# Editing a nanobody against a bacterial YdeI/OmpD-like protein

The target is a bacteriocin resistance YdeI/OmpD-like protein from bacteria.

Target sequence: METNTSIPEDLQKLFDQKETAYKNFQSFSASSKRIILEWILKAKKTETREKRIVHTVELAERNIKANH

Starting nanobody, numbered sequentially along the chain: EVQLVESGGGLVQPGGSLRLSCAASGFEIRFYFMSWVRQAPGKGLEWIGRISVFGNTKYNPSLKSLVTISRDNSKNTLYLQMNSLRAEDTATYYCARDDPAYVDSDDYLEALGYWGQGTTVTVSS

Structure prediction before any mutation:
Amino acid sequence: METNTSIPEDLQKLFDQKETAYKNFQSFSASSKRIILEWILKAKKTETREKRIVHTVELAERNIKANH
Amino acid sequence: EVQLVESGGGLVQPGGSLRLSCAASGFEIRFYFMSWVRQAPGKGLEWIGRISVFGNTKYNPSLKSLVTISRDNSKNTLYLQMNSLRAEDTATYYCARDDPAYVDSDDYLEALGYWGQGTTVTVSS
């Protein structure tokens, strides 16, 4: 199992432009971050991955965990 | 408040080209999937295509060779380039913003939460 949160490059690009979302996401528990990051990774289609990334950032802006 | 305003419609001859614009306000288009949709007189809605947050485009296969979607994030504006226009392309053309909550939907029209008022394109010989 992944033991720390590794933000993939595409997700990080959006967080770079959304500082509040980034700070909130980094404040989530390690297990919550892992659940979200695994959900993004498991997307089979590029479009699904991109939508999951956008949804994750939008919810994190409001301090809400995606896929929970 | 979210607003989308299409422009650039009008009368064009068959075989002609036209570029439509969609000026967005109340949000930054760089953070959303944006789509173009059209409706011919007396017909249903037809999804044309979309551009992702990362700039990747996807098109309705039946229209792929005729259209190009682009954007200018600094002007907060979405574009639709149409080429080799035919009478059947006569329609009202709408831009629309994707609702990110529809992450797994295969229905491209269902995911569209905000719509412009449309601009009319008439292709007439």
């Amino acid at each position: 199992m992944e033991t720390n949160t590794s933000i993939p490059e595409d997700l990080q690009k959006l967080f770079d432009q959304k500082e509040t979302a980034y700070k909130n996401f980094q404040s989530f528990s390690a297990s919550s971050k892992r659940i979200i990051l695994e959900w993004i990774l498991k997307a089979k289609k590029t479009e699904t991955r991109e939508k999951r990334i956008v949804h994750t950032v939008e919810l994190a802006e409001r301090n809400i965990k995606a896929n929970h | 408040e979210v607003q989308l305003v299409e422009s650039g419609g009008g009368l064009v001859q068959p075989g002609g080209s036209l570029r439509l614009s969609c000026a967005a306000s109340g949000f930054e288009i760089r953070f959303y999937f944006m789509s173009w949709v059209r409706q011919a007189p007396g017909k249903g809605l037809e999804w044309i295509g979309r551009i992702s947050v990362f700039g990747n485009t996807k098109y309705n296969p039946s229209l792929k060779s005729l259209v190009t979607i682009s954007r200018d994030n600094s002007k907060n504006t979405l574009y639709l380039q149409m080429n080799s226009l035919r009478a059947e392309d006569t329609a009202t053309y709408y831009c629309a913003r994707d609702d990110p909550a529809y992450v797994d939907s295969d229905d491209y029209l269902e995911a569209l939460g905000y719509w412009g008022q449309g601009t009319t394109v008439t292709v007439s010989s």

All structures and binding changes here are a model's predictions, not measurements.

## Round 1: R30K, Y32F, N56E, V103W

With R30K and Y32F in CDR1, N56E in CDR2 and V103W in CDR3, the variant ranks worse than the starting nanobody, which remains the parent sequence.

In the parent, Arg30 and Asn56 hydrogen-bond to target Gln17 and Glu50, respectively, while Val103 nestles among target Trp39, Lys51, Arg52 and His55. The variant cannot be placed reliably. Glutamate may repel Glu50, or tryptophan may be too bulky.

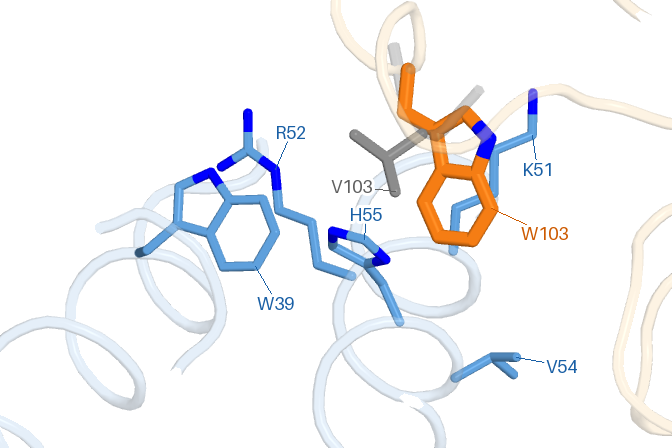
V103W near target Trp39, Lys51, Arg52 and His55, with the old side chain gray, the new one orange and target residues blue. In every panel, a dashed line is a polar contact in that particular model; the text counts only contacts that most of the models share.

## Round 2: F54H, Y102F, D104T

Combining F54H in CDR2 with Y102F and D104T in CDR3 weakens predicted binding.

The parent's Phe54 lies against target Asp10, Leu14 and Glu50, and its Asp104 forms a salt bridge with target Arg52. No dependable pose emerges, but polar histidine may suit Leu14 less well, and threonine cannot supply a charge.

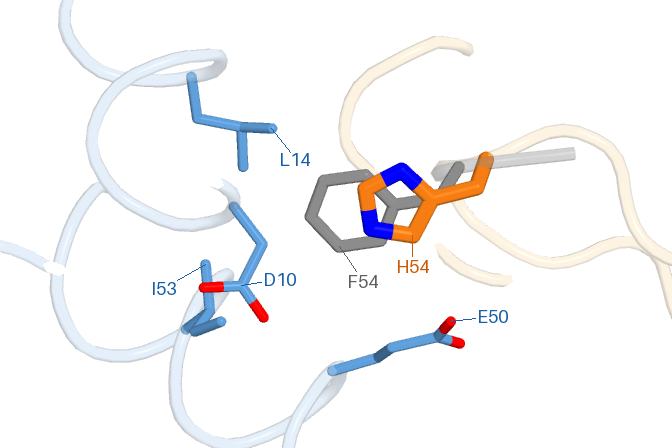
F54H beside target Asp10, Leu14, Glu50 and Ile53.

## Round 3: F33L, N56Y, V103I, S105G

F33L in CDR1, N56Y in CDR2, and V103I and S105G in CDR3 together score below the parent sequence.

The edits replace the Phe33 ring that rests on target Glu50 and Lys51, remove the Asn56 amide and enlarge the enclosed Val103. Glycine could also loosen CDR3. With the variant's placement uncertain, any of these might be responsible.

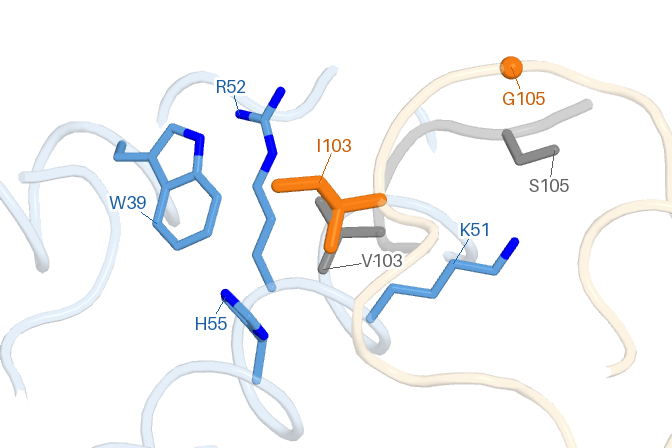
V103I and S105G with target Trp39, Lys51, Arg52 and His55.

## Round 4: F31I, D98E

F31I in CDR1 and D98E in CDR3 make the nanobody less likely to bind, by the model.

The parent's Phe31 leans on target Gln17 and Lys18, while its Asp98 only grazes target Lys51. Isoleucine changes the shape and glutamate adds reach, but there are no trustworthy new contacts to explain the decline.

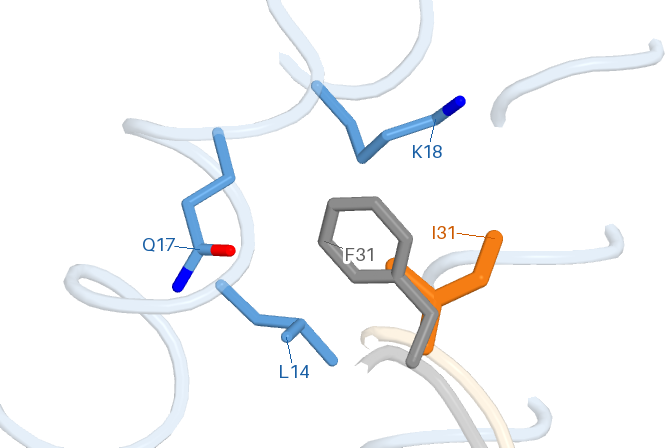
F31I beside target Leu14, Gln17 and Lys18.

## Round 5: F33L, P100N

Pairing F33L in CDR1 with P100N in CDR3 leaves the ranking about level, so the parent sequence stays.

Leu33 touches target Glu47 and Lys51. Asn100 trades proline's packing on target Val54 and Glu58 for a backbone hydrogen bond to Lys51. Elsewhere in the binder, Asp98 and Ala101 gain packing, Val103 loses some, and Asn56 loses its hydrogen bond. These changes may roughly cancel.

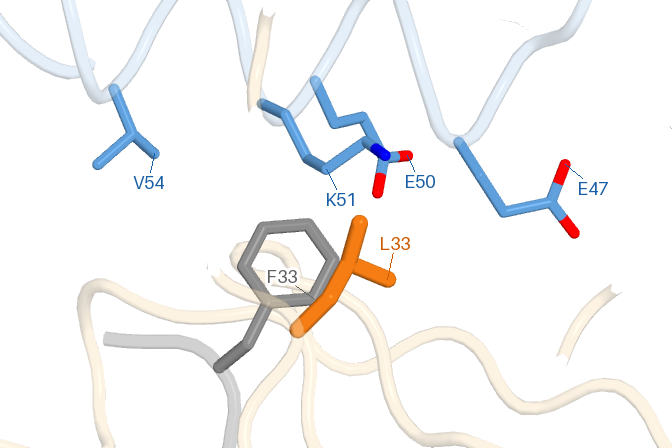
F33L among target Glu47, Glu50, Lys51 and Val54.

## Round 6: E28T, F31V, V53P, D98E

A variant with E28T and F31V in CDR1, V53P in CDR2 and D98E in CDR3 ranks far better and becomes the parent sequence.

Val31 meets target Leu14 and Gln17, where phenylalanine met Gln17 and Lys18. Pro53 keeps contact with target Val54 but gives up Leu14, and its ring may stiffen the loop. Glu98 turns a marginal contact with target Lys51 into a salt bridge, perhaps through its extra length. Binder Arg30 gains packing on Gln17, while position 28 has no steady contact before or after. This round alone cannot divide the credit.

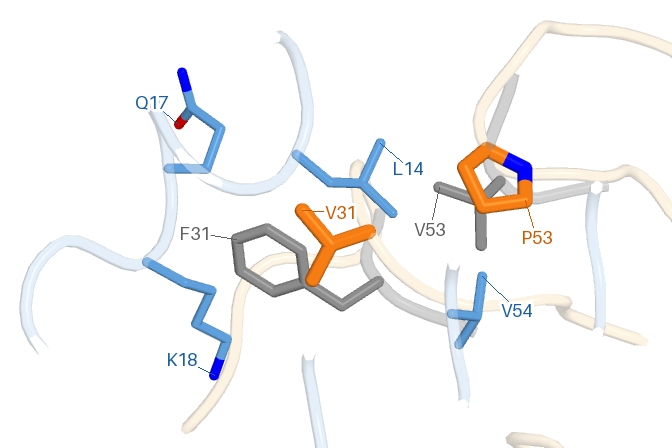
F31V and V53P with target Leu14, Gln17, Lys18 and Val54.

## Round 7: P53F, N56R, V103L

P53F and N56R in CDR2, together with V103L in CDR3, score far below the new parent sequence.

All three enlarge a contacting side chain: Pro53 at target Val54, Asn56 at target Glu50, and Val103 beside target Trp39. Arginine might seem a good partner for glutamate, yet the model finds no convincing pose. Crowding is one plausible cause.

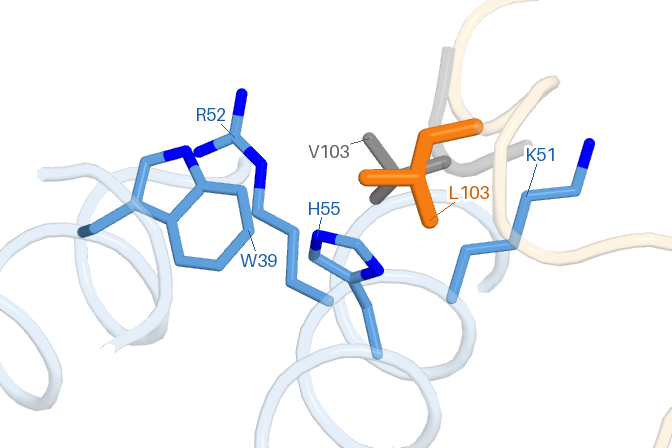
V103L among target Trp39, Lys51, Arg52 and His55.

## Round 8: R30Y, Y32D, P53F, D104K

Predicted binding is much weaker with R30Y and Y32D in CDR1, P53F in CDR2 and D104K in CDR3.

The parent's Arg30 and Pro53 sit against target Gln17 and Val54, where aromatic rings may fit poorly. Its Tyr32 brushes target Lys18 and Glu58, and its Asp104 brushes target Arg52, so both new charges could meet a like charge. Without a reliable pose, these remain guesses.

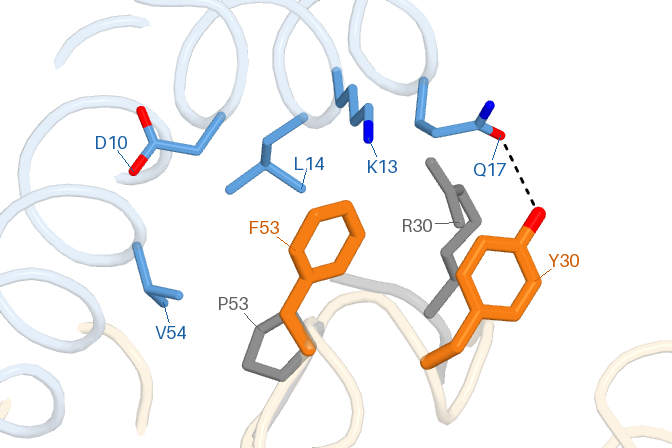
P53F and R30Y with target Asp10, Lys13, Leu14, Gln17 and Val54.

## Round 9: F54N, N56Y

Two CDR2 edits, F54N and N56Y, leave the design ranking far worse.

Asn54 hydrogen-bonds to target Glu50 but loses phenylalanine's packing on target Asp10 and Leu14. Tyr56 scarcely reaches Glu50, to which Asn56 was bonded. Binder Tyr32 gains a hydrogen bond to target Glu58, while Arg30 loses its packing. The new polar bonds apparently cannot make up for the lost contacts.

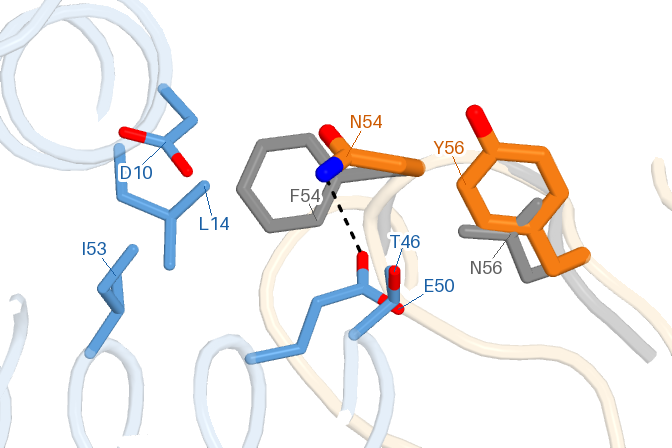
F54N and N56Y near target Asp10, Leu14, Thr46 and Glu50.

## Round 10: V31F, P53V, E98D, A101S

Restoring a starting residue in each CDR through V31F, P53V and E98D, plus A101S in CDR3, makes binding much less likely, by the model.

Phe31 returns to target Gln17 and Lys18, leaving Leu14, and binder Arg30 stops packing on Gln17. Val53 still touches target Val54, Asp98 keeps the salt bridge to target Lys51, and Ser101 skims target His55 as alanine did. The clearest contact losses thus point toward CDR1, though no edit is isolated.

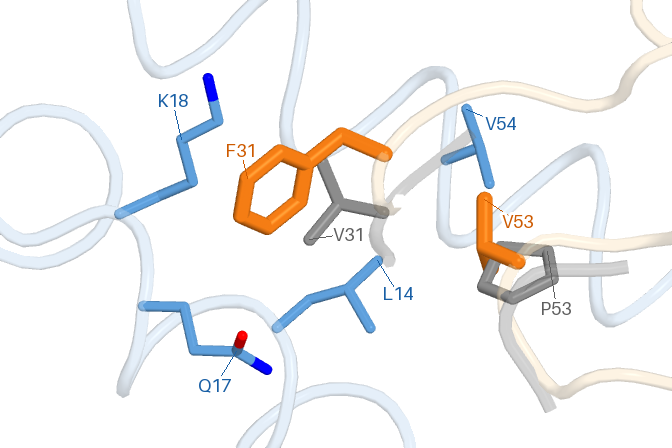
V31F and P53V with target Leu14, Gln17, Lys18 and Val54.

## Round 11: F33V, P100L, Y102L, S105T

The design falls far below the parent sequence with F33V in CDR1 and P100L, Y102L and S105T in CDR3.

The parent's Phe33 spans target Glu50, Lys51 and Val54. Its Pro100 rests on target Val54 and Glu58, with a backbone hydrogen bond to His55. Valine offers less surface and leucine frees the backbone, so either could undo this fit, although the variant's own pose is unresolved.

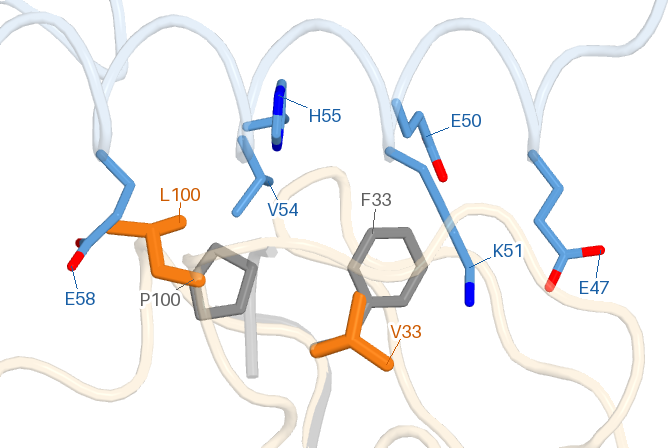
P100L and F33V, laid onto the parent's pose, with target Glu50, Lys51, Val54, His55 and Glu58.

## Round 12: V31K, K58V, P100L

V31K in CDR1, K58V in CDR2 and P100L in CDR3 yield a variant predicted to bind far more weakly.

Lysine brings a charge to where Val31 touched hydrophobic target Leu14. Valine cannot keep Lys58's salt bridge to target Glu47, and the Pro100 ring is gone again. Each is a possible cost, but the model cannot settle on a complex.

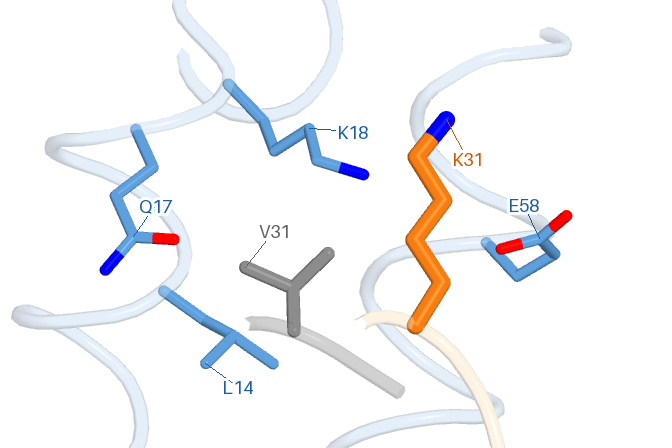
V31K near target Leu14, Gln17, Lys18 and Glu58.

## Round 13: F33L, E98D

With F33L in CDR1 and E98D in CDR3, the nanobody ranks far worse.

Leu33 holds on to target Lys51 and Val54 but loses Glu50, and Asp98 loses the salt bridge to Lys51. New contacts from binder Pro53, Pro100 and Ser105 do not compensate. Aspartate made that bridge in round 10, and leucine was tolerated in round 5, so their effects probably depend on their surroundings.

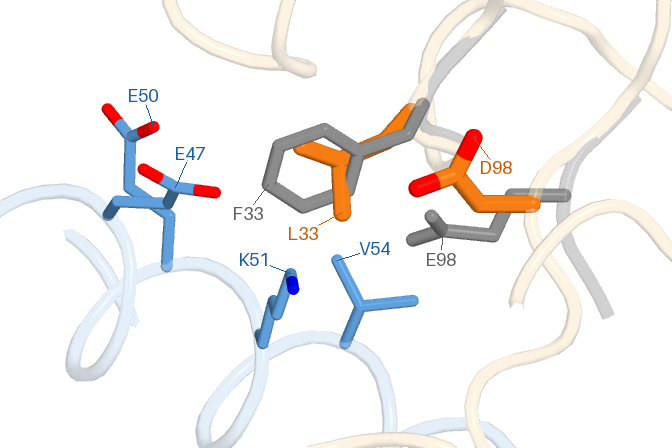
F33L and E98D among target Glu47, Glu50, Lys51 and Val54.

## Round 14: V31I, G55D, A101S

The combination of V31I in CDR1, G55D in CDR2 and A101S in CDR3 scores below the parent sequence.

Ile31 keeps target Leu14 and Gln17 and adds Lys18, while binder Tyr32 gains packing on target Glu58. Positions 55 and 101 remain largely unengaged. The contacts do not explain the drop, though replacing glycine might strain the loop.

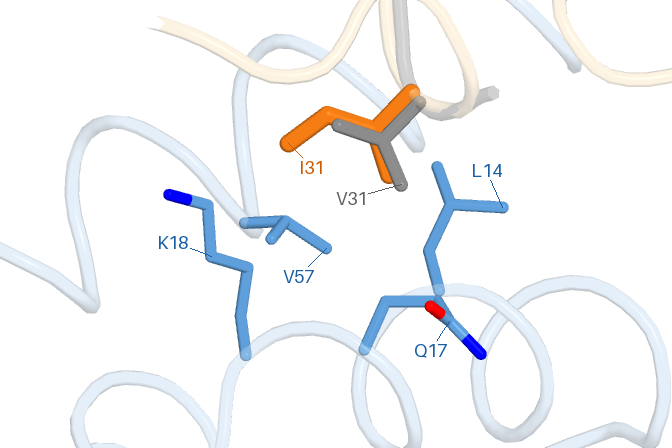
V31I beside target Leu14, Gln17, Lys18 and Val57.

## Round 15: A101S, Y102K, Y108D

Three CDR3 edits, A101S, Y102K and Y108D, are predicted to tighten binding, and all enter the parent sequence.

Ser101 stays at the edge of target His55. Lys102 and Asp108 drop the tyrosines' faint contacts with target Lys51 and Glu47, and binder Arg50 stops packing on Glu47. No new contact accounts for the gain. A101S also appeared in two losing variants, so its own effect is unclear.

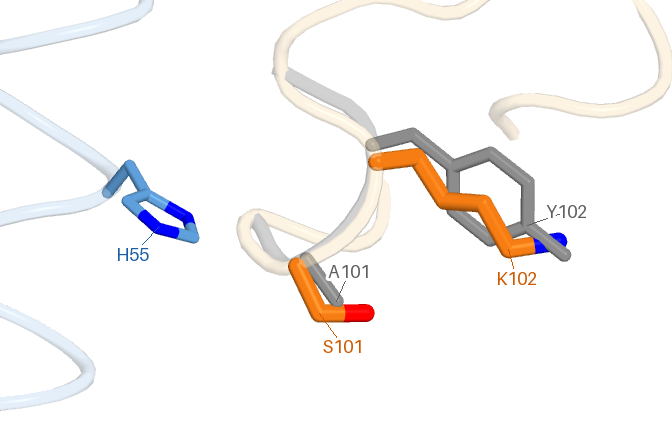
A101S and Y102K with target His55.

## Round 16: V31F, P53V

Reverting only V31F in CDR1 and P53V in CDR2 puts the variant far below the parent sequence.

Phe31 again exchanges target Leu14 for Lys18. Binder Arg30 and Pro100 lose packing on target Gln17 and Val54, respectively. Val53 picks up Leu14 and binder Asp104 bridges to target Arg52, without rescuing the design. This isolates Val31 and Pro53 as a valuable pair, perhaps because they seat the neighboring loops well, but does not separate the two.

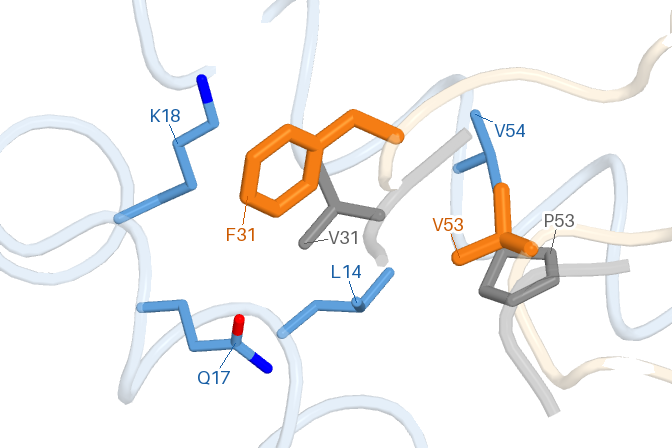
V31F and P53V beside target Leu14, Gln17, Lys18 and Val54.

## Round 17: I29F, S105E

Adding I29F in CDR1 and S105E in CDR3 gives a design that ranks better, and both edits are kept.

Neither position contacts the target steadily, before or after. However, binder Thr28 and Val31 now reach target Lys18, and binder Phe54 reaches target Lys13. Phe29 may reshape CDR1 from within, or Glu105 may complement the target's basic residues at a distance.

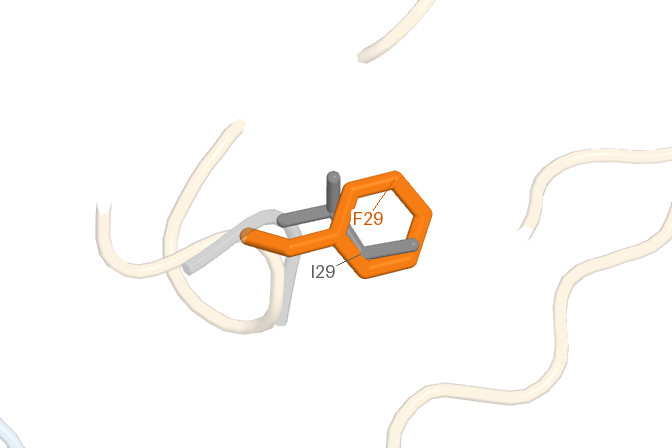
I29F, with no target residue close enough to draw.

## The resulting design

The round 17 design is the best overall and ranks far better than the start, with a confidently predicted interface. It carries E28T, I29F, F31V, V53P, D98E, A101S, Y102K, S105E and Y108D.

Final sequence: EVQLVESGGGLVQPGGSLRLSCAASGFTFRVYFMSWVRQAPGKGLEWIGRISPFGNTKYNPSLKSLVTISRDNSKNTLYLQMNSLRAEDTATYYCAREDPSKVDEDDDLEALGYWGQGTTVTVSS

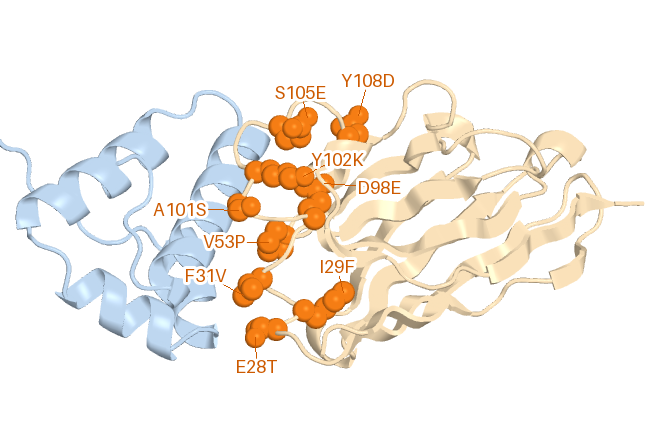
The whole final complex, with the target pale blue, the binder pale orange and side chains that differ from the start as orange spheres.

## What this target wants from a binder

On this largely helical surface, the predictions favor compact nonpolar side chains against target Leu14 and Val54. Binder Val31 and Pro53, as a pair, have the most direct support.

The higher-ranking designs also keep aromatic rings at binder Phe33, across target Glu50, Lys51 and Val54, and at binder Phe54, beside target Asp10 and Leu14. In CDR3, they retain rigid Pro100 against target Val54 and Glu58, and small, hydrophobic Val103 beside target Trp39.

The favored polar contacts join binder Glu98 to target Lys51 and binder Arg50 to target Glu47 through salt bridges. Hydrogen bonds link binder Ser52 and Asn56 to target Glu50, and binder Tyr32 to target Glu58.

The predictions generally disfavor larger residues at binder positions 31, 53, 56 and 103, and the loss of either phenylalanine at 33 or 54, although all this evidence comes from combined edits. They do not reliably reward added contacts, and they can favor edits at loop positions that hardly meet the target.